Scientist: The target is protease synthase and sporulation negative regulatory protein PAI 1, from Bacteroidota: MVIALAQQKIFFKEKIMESNISIRHATNEDIFSIQYIAFSTWPVAYSAILSQEQLDYMLDLFYNEDALKDQMKNGHTFLIAEFNKEVIGFASFNFIADQTYKLQKLYVLPTIQQKGSGRILLNEVIDQVKKLGAKKLQLNVNRHNKALLFYEKLGFEIIKEDDINIGHDYFMNDYVMEKSI

The starting design is a 65-residue minibinder: MEEKQNEKLFEYAMKSDNPKARELGKLADKTVKIMKERPGEPEGKKEVDELMEKAPKVARKLFRL

Computed backbone of the complex, before any changes:
């Protein structure tokens, strides 16, 4: 019984997640799906870090339809992660300088069946920017966000700190992290 | 807190250029109105259950499920 439970736990955890996630490019038809995922994930990620007022402000600032359309039109590539044909996550990236791309967005809905989906989505971003000639991938992460540990495990290193005024005296208090790829 | 975020998300759905997102917004708006006007009533719960059966179908079309 104990051995069977251990084997079941290991087998279930690894095989199911990796075999069932697919990634595609987003279109304008995906804008509401992106908004839905952002509104579902940001409270979990940021409620202990940001006031509710700042969180609501940033969600609307970054994820209103015109903001997303402008990003897509201005060289940002958006990717959609699917599990069993359901949209479960998105990422975006763009060129910033000299063989360097920036990961702007990486969000996945939390479920027990989607463990590892964030890593899979990030690895697809890395693969795509490599094909575009990238040697480095940068990102910003709030200094108090637990996602810092996720990125460190995947080979990103802190290269500087940014405090970015986003209006109304709200700030993003970030580390800039970078991975050589 | 969560109520304000849900209100913004409903606004996005209802004002979306995507007609499938607007349909989902209308279903969500109707569900919220029933829950506010008929809290705890058996008939209201039945109507919400019926709407919640429709929502996955509309969502599947929107999310390409």

How does it sit?

Colleague: Every structure and binding outcome here comes from computation rather than experiment. The binder's first helix lays L9 and Y12 against target F32, Q35 and F39, while its Q5 hydrogen-bonds to target D56. Binder A13, A21 and L62 also gather around target F32.

Scientist: What does P56E do, in the binder's third helix?

Colleague: It is predicted to improve binding. Proline has no lasting target contact, whereas glutamate forms a salt bridge with target K13, and binder F63 gains contact with target F32. Removing proline may also steady the helix. This becomes the current lead.

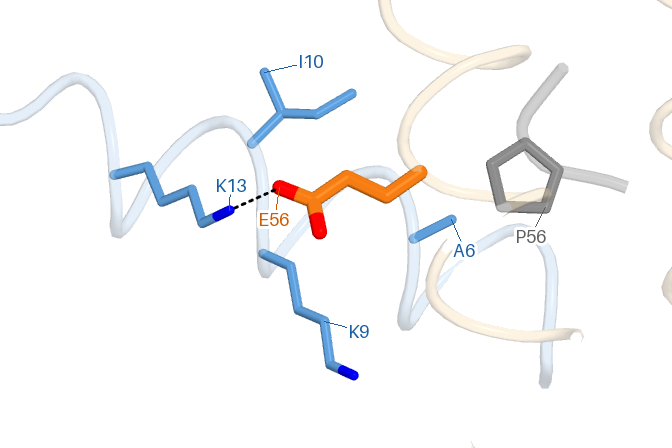
P56E near target I10 and K13, with the old side chain gray, the new one orange and target residues blue. In every panel, a dashed line is a polar contact in that particular model; the text goes by what most predictions agree on, which may be fewer bonds.

Scientist: And K8A with A21I, in the first and second helices?

Colleague: Predicted binding is far weaker. In the current lead, K8 pairs with target D60 and A21 meets target F32. The variant has no reliable placement, so lost charge and added bulk are both only possible causes.

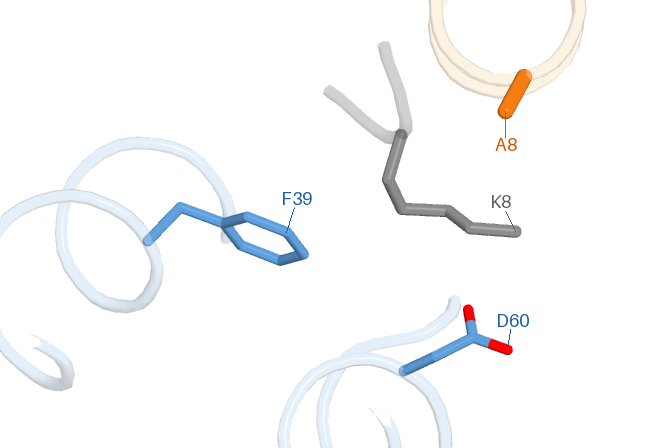
K8A overlaid on the earlier pose, beside target F39 and D60.

Scientist: How about N6S and A13L, in the first helix?

Colleague: The pair is predicted to impair binding. Serine loses asparagine's hydrogen bond to the backbone of target M1, and the binder sits differently, with position 13 meeting target F39 instead of F32. Leucine may be too large, but neither mutation is isolated.

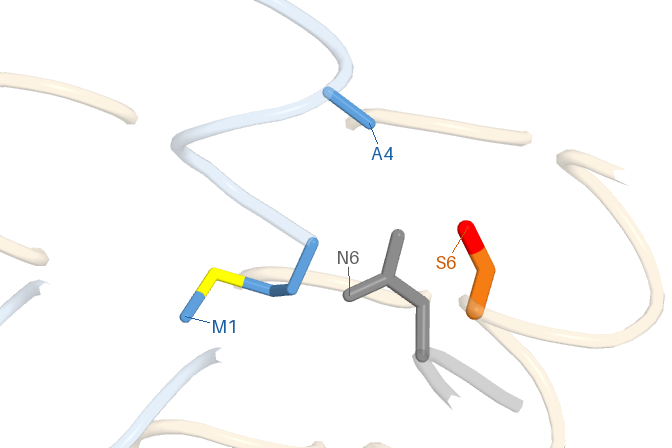
N6S near target M1 and A4, with the old binder overlaid on the new pose.

Scientist: What comes of K8H with L62Y?

Colleague: This is expected to be a much weaker binder. Histidine would probably lose the salt bridge to target D60, and tyrosine might crowd target F32 where the third-helix leucine rests. Without a dependable pose, both remain inferences.

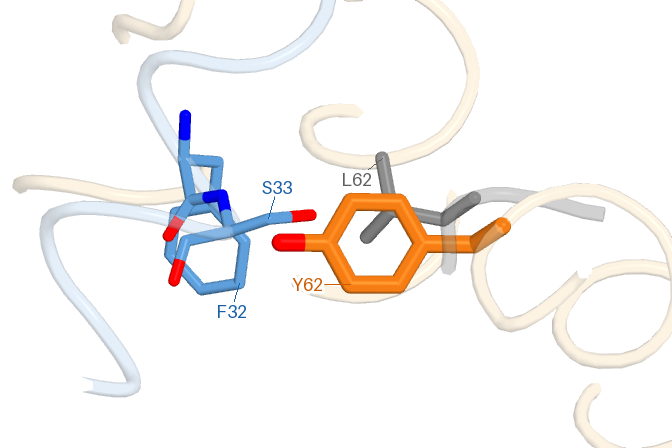
L62Y superimposed on the earlier pose, by target F32 and S33.

Scientist: And A21M alone?

Colleague: Predicted binding is far weaker. Alanine's contact with target F32 gives way to an uncertain placement of the whole binder, suggesting there is room for little more than a methyl group.

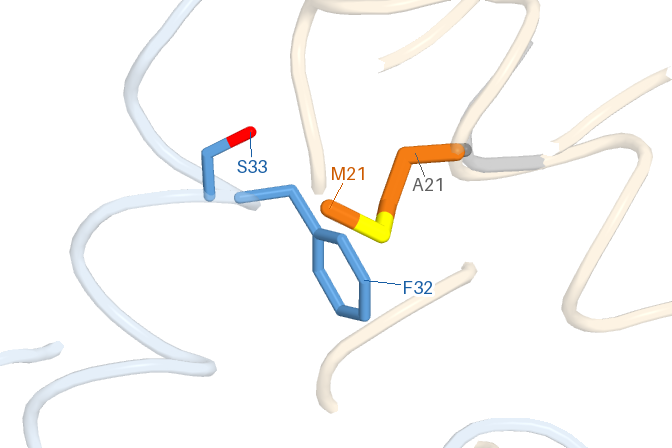
A21M laid onto the earlier pose, next to target F32 and S33.

Scientist: What about R64E, in the binder's tail?

Colleague: It is predicted to impair binding. Arginine lies against target R24 despite their like charges, and forms a salt bridge with target E82. Glutamate loses that bridge and sits near target E86, which probably repels it.

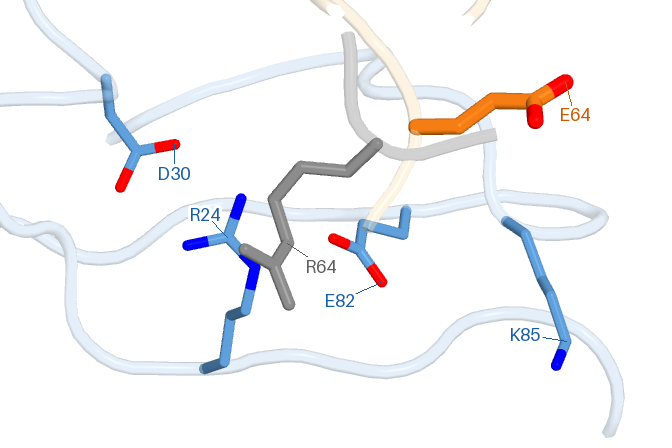
R64E among target R24, D30, E82 and K85.

Scientist: How does the trial of Q5I with R64K go?

Colleague: Predicted binding is weaker. Isoleucine keeps target F39 but loses glutamine's contact with target L59 and hydrogen bond to D56. Lysine stays positive, yet rests against target E86 instead of pairing with E82. Either loss could matter.

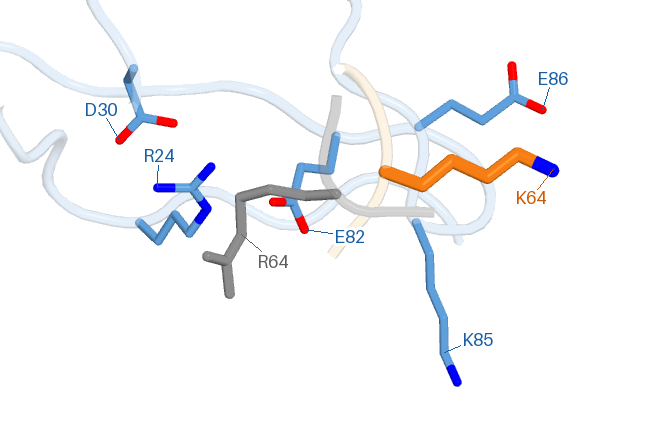
R64K with target R24, E82 and E86.

Scientist: And L24F, in the second helix, with L65Q at the tail's end?

Colleague: Predicted binding is about the same, so neither is kept. Phenylalanine retains target I3 and reaches F32, while glutamine trades contact with target E86 for a backbone hydrogen bond with K85. Binder F63 loses target F32, perhaps offsetting the gains.

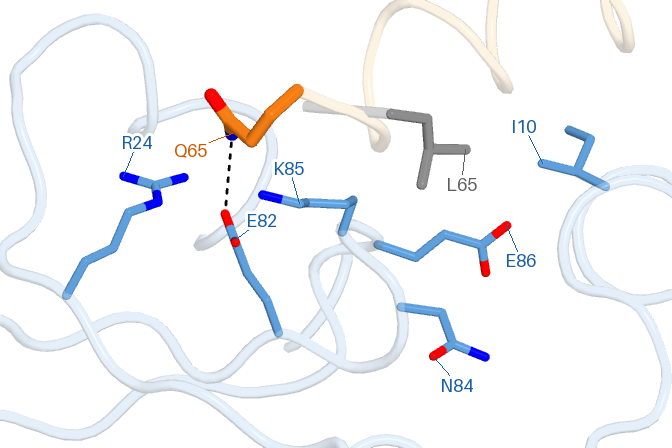
L65Q near target R24, E82, K85 and E86.

Scientist: What of E2T, near the binder's beginning, with T31I in the second helix?

Colleague: Together they are predicted to improve binding, and both join the current lead. Position 2 still only grazes target Q52, and position 31 still meets target V2. Isoleucine may suit that nonpolar neighbor, but the contacts do not explain the gain or apportion it.

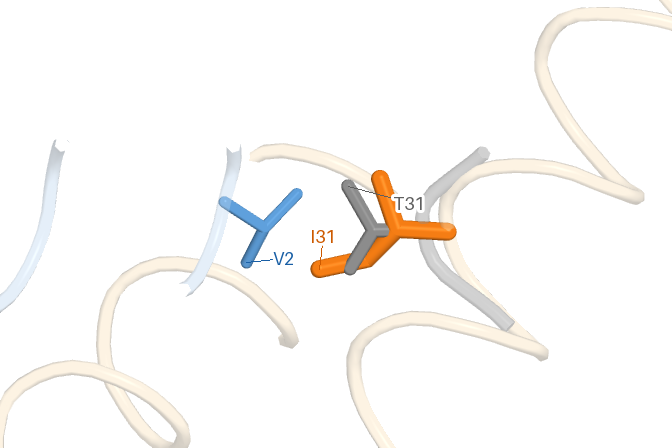
T31I beside target V2.

Scientist: How do F10Y and N18Q fare?

Colleague: Predicted binding is much weaker. Tyrosine loses a faint first-helix contact with target I3. In the following loop, the longer glutamine merely brushes target N28 and E29, losing asparagine's hydrogen bond to the E29 backbone. Binder N6, L24 and A28 also release the target's first residues. Either mutation could be responsible.

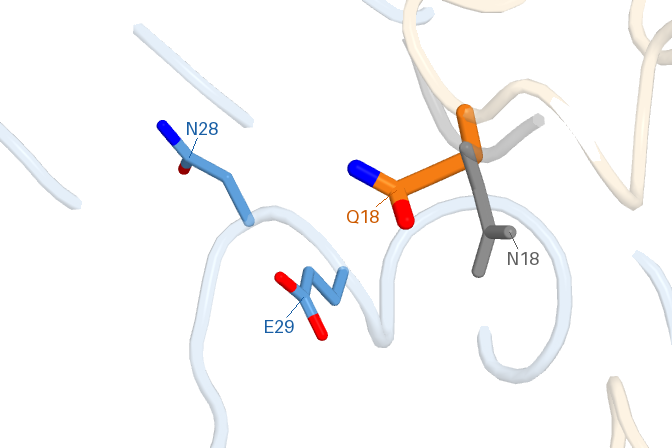
N18Q by target N28 and E29.

Scientist: What happens with A21L?

Colleague: It is expected to be a far weaker binder. Leucine still touches target F32, but the pose shifts: binder Y12 and L62 lose that ring, and binder N18 loses its hydrogen bond. As with methionine and isoleucine, crowding is a plausible reason.

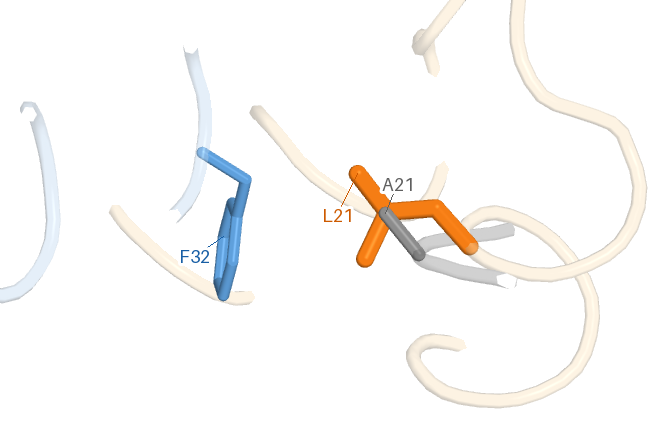
A21L beside target F32.

Scientist: And R60V, in the third helix?

Colleague: Predicted binding is essentially unchanged, and the current lead stands. Both side chains touch target I10. Valine removes a positive charge near target K13, and binder R64 gains contact with target E86, without evident benefit.

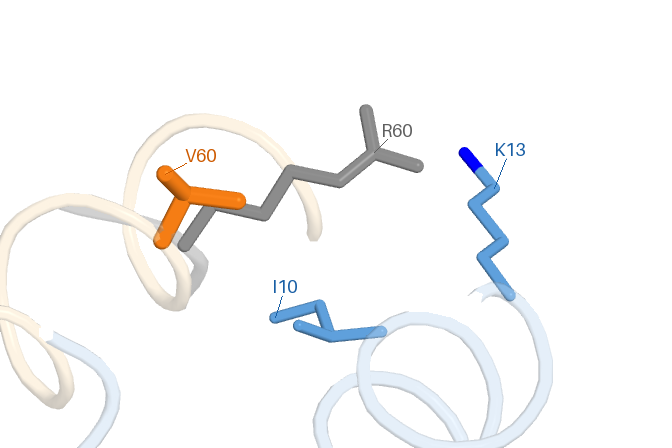
R60V alongside target I10 and K13.

Scientist: What does Y12S with L65Q do?

Colleague: It is predicted to impair binding. Tyrosine spans target F32, Q35, F39 and N64 and hydrogen-bonds to D60, whereas serine just skims Q35. Glutamine settles against target R24, and binder F63 exchanges target F32 for F11. Losing tyrosine is the likelier cause, since L65Q also appears in a neutral pair, though this trial cannot separate them.

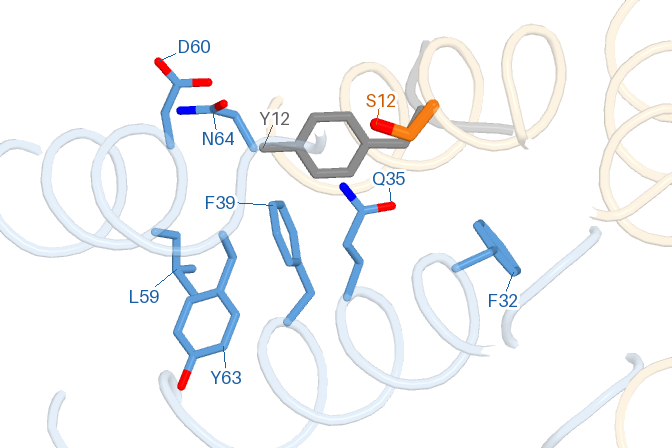
Y12S facing target F32, Q35, F39, D60 and N64.

Scientist: How about F10I?

Colleague: Predicted binding is stronger, and the mutation is carried forward. Both side chains only graze target I3, so local contacts offer no explanation. Elsewhere, binder L65 gains a backbone hydrogen bond with target K85, while binder R60 leaves target I10.

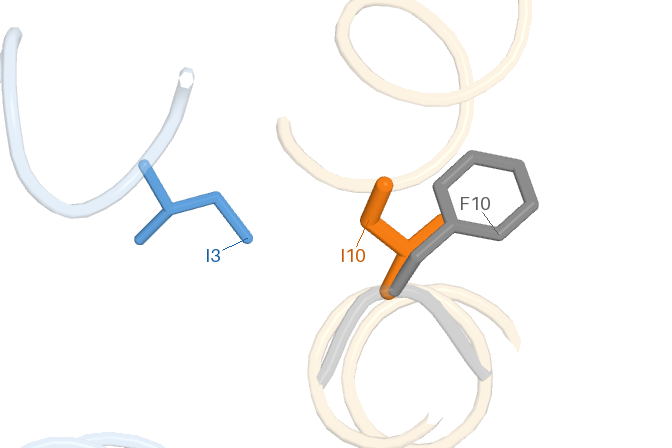
F10I next to target I3.

Scientist: And L65N?

Colleague: It is predicted to improve binding and enters the current lead. Leucine rests against target R24, whereas asparagine contacts and hydrogen-bonds to target E82, keeping the backbone bond with K85. A short amide seems to suit this charged patch.

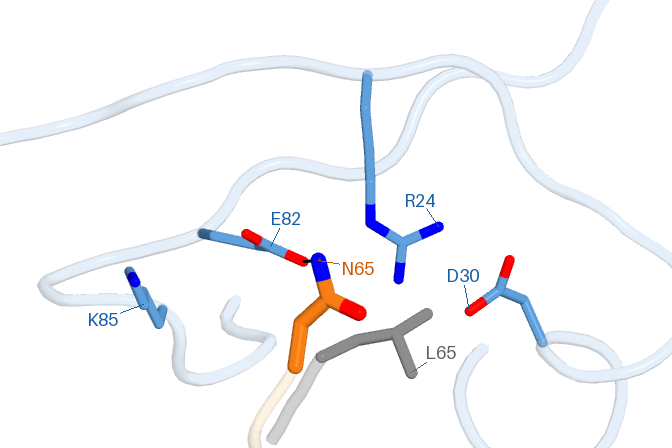
L65N among target R24, D30, E82 and K85.

Scientist: What about F63Q, in the third helix?

Colleague: Predicted binding is weaker. Phenylalanine lies against target F32, S33 and Y36. Glutamine keeps the backbone bond with target V87 but turns to target F11 and hydrogen-bonds to Q7, apparently a poor exchange for aromatic packing. Binder Y12 also loses target Y63.

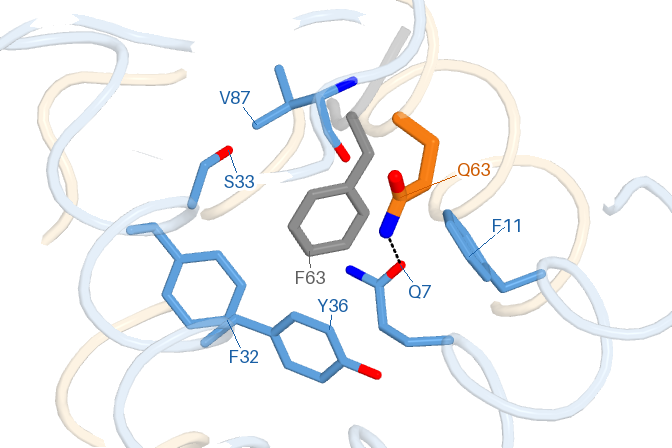
F63Q with target Q7, F11, F32, Y36 and V87.

Scientist: Which design ranks highest overall?

Colleague: The one carrying E2T, F10I, T31I, P56E and L65N, with a confidently modelled interface and far stronger predicted binding than the start: MTEKQNEKLIEYAMKSDNPKARELGKLADKIVKIMKERPGEPEGKKEVDELMEKAEKVARKLFRN

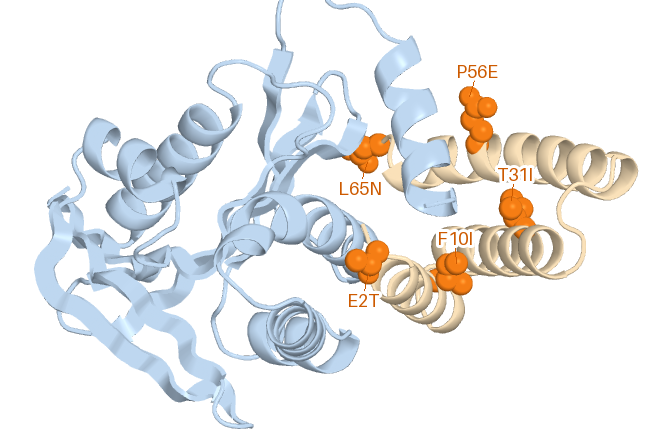
The final complex, with the target pale blue, the binder pale orange and side chains differing from the start as orange spheres.

Scientist: So what does this target want from a binder?

Colleague: The predictions favor close nonpolar packing around target F32, Y36 and F39, supplied by binder L9 and L62, aromatic rings at 12 and 63, and small alanines at 13 and 21. Around that core they favor polar partners: binder Q5 and N18 for hydrogen bonds, glutamate at 56, arginine at 64 and asparagine at 65. Isoleucine is preferred to phenylalanine at binder position 10, for unclear reasons. The clearest things to avoid are bulk at 21, trading the ring at 63 for glutamine, and negative charge at 64. Support for keeping binder Q5, K8, Y12, A13, N18 and L62 is less direct, because it comes from paired mutations.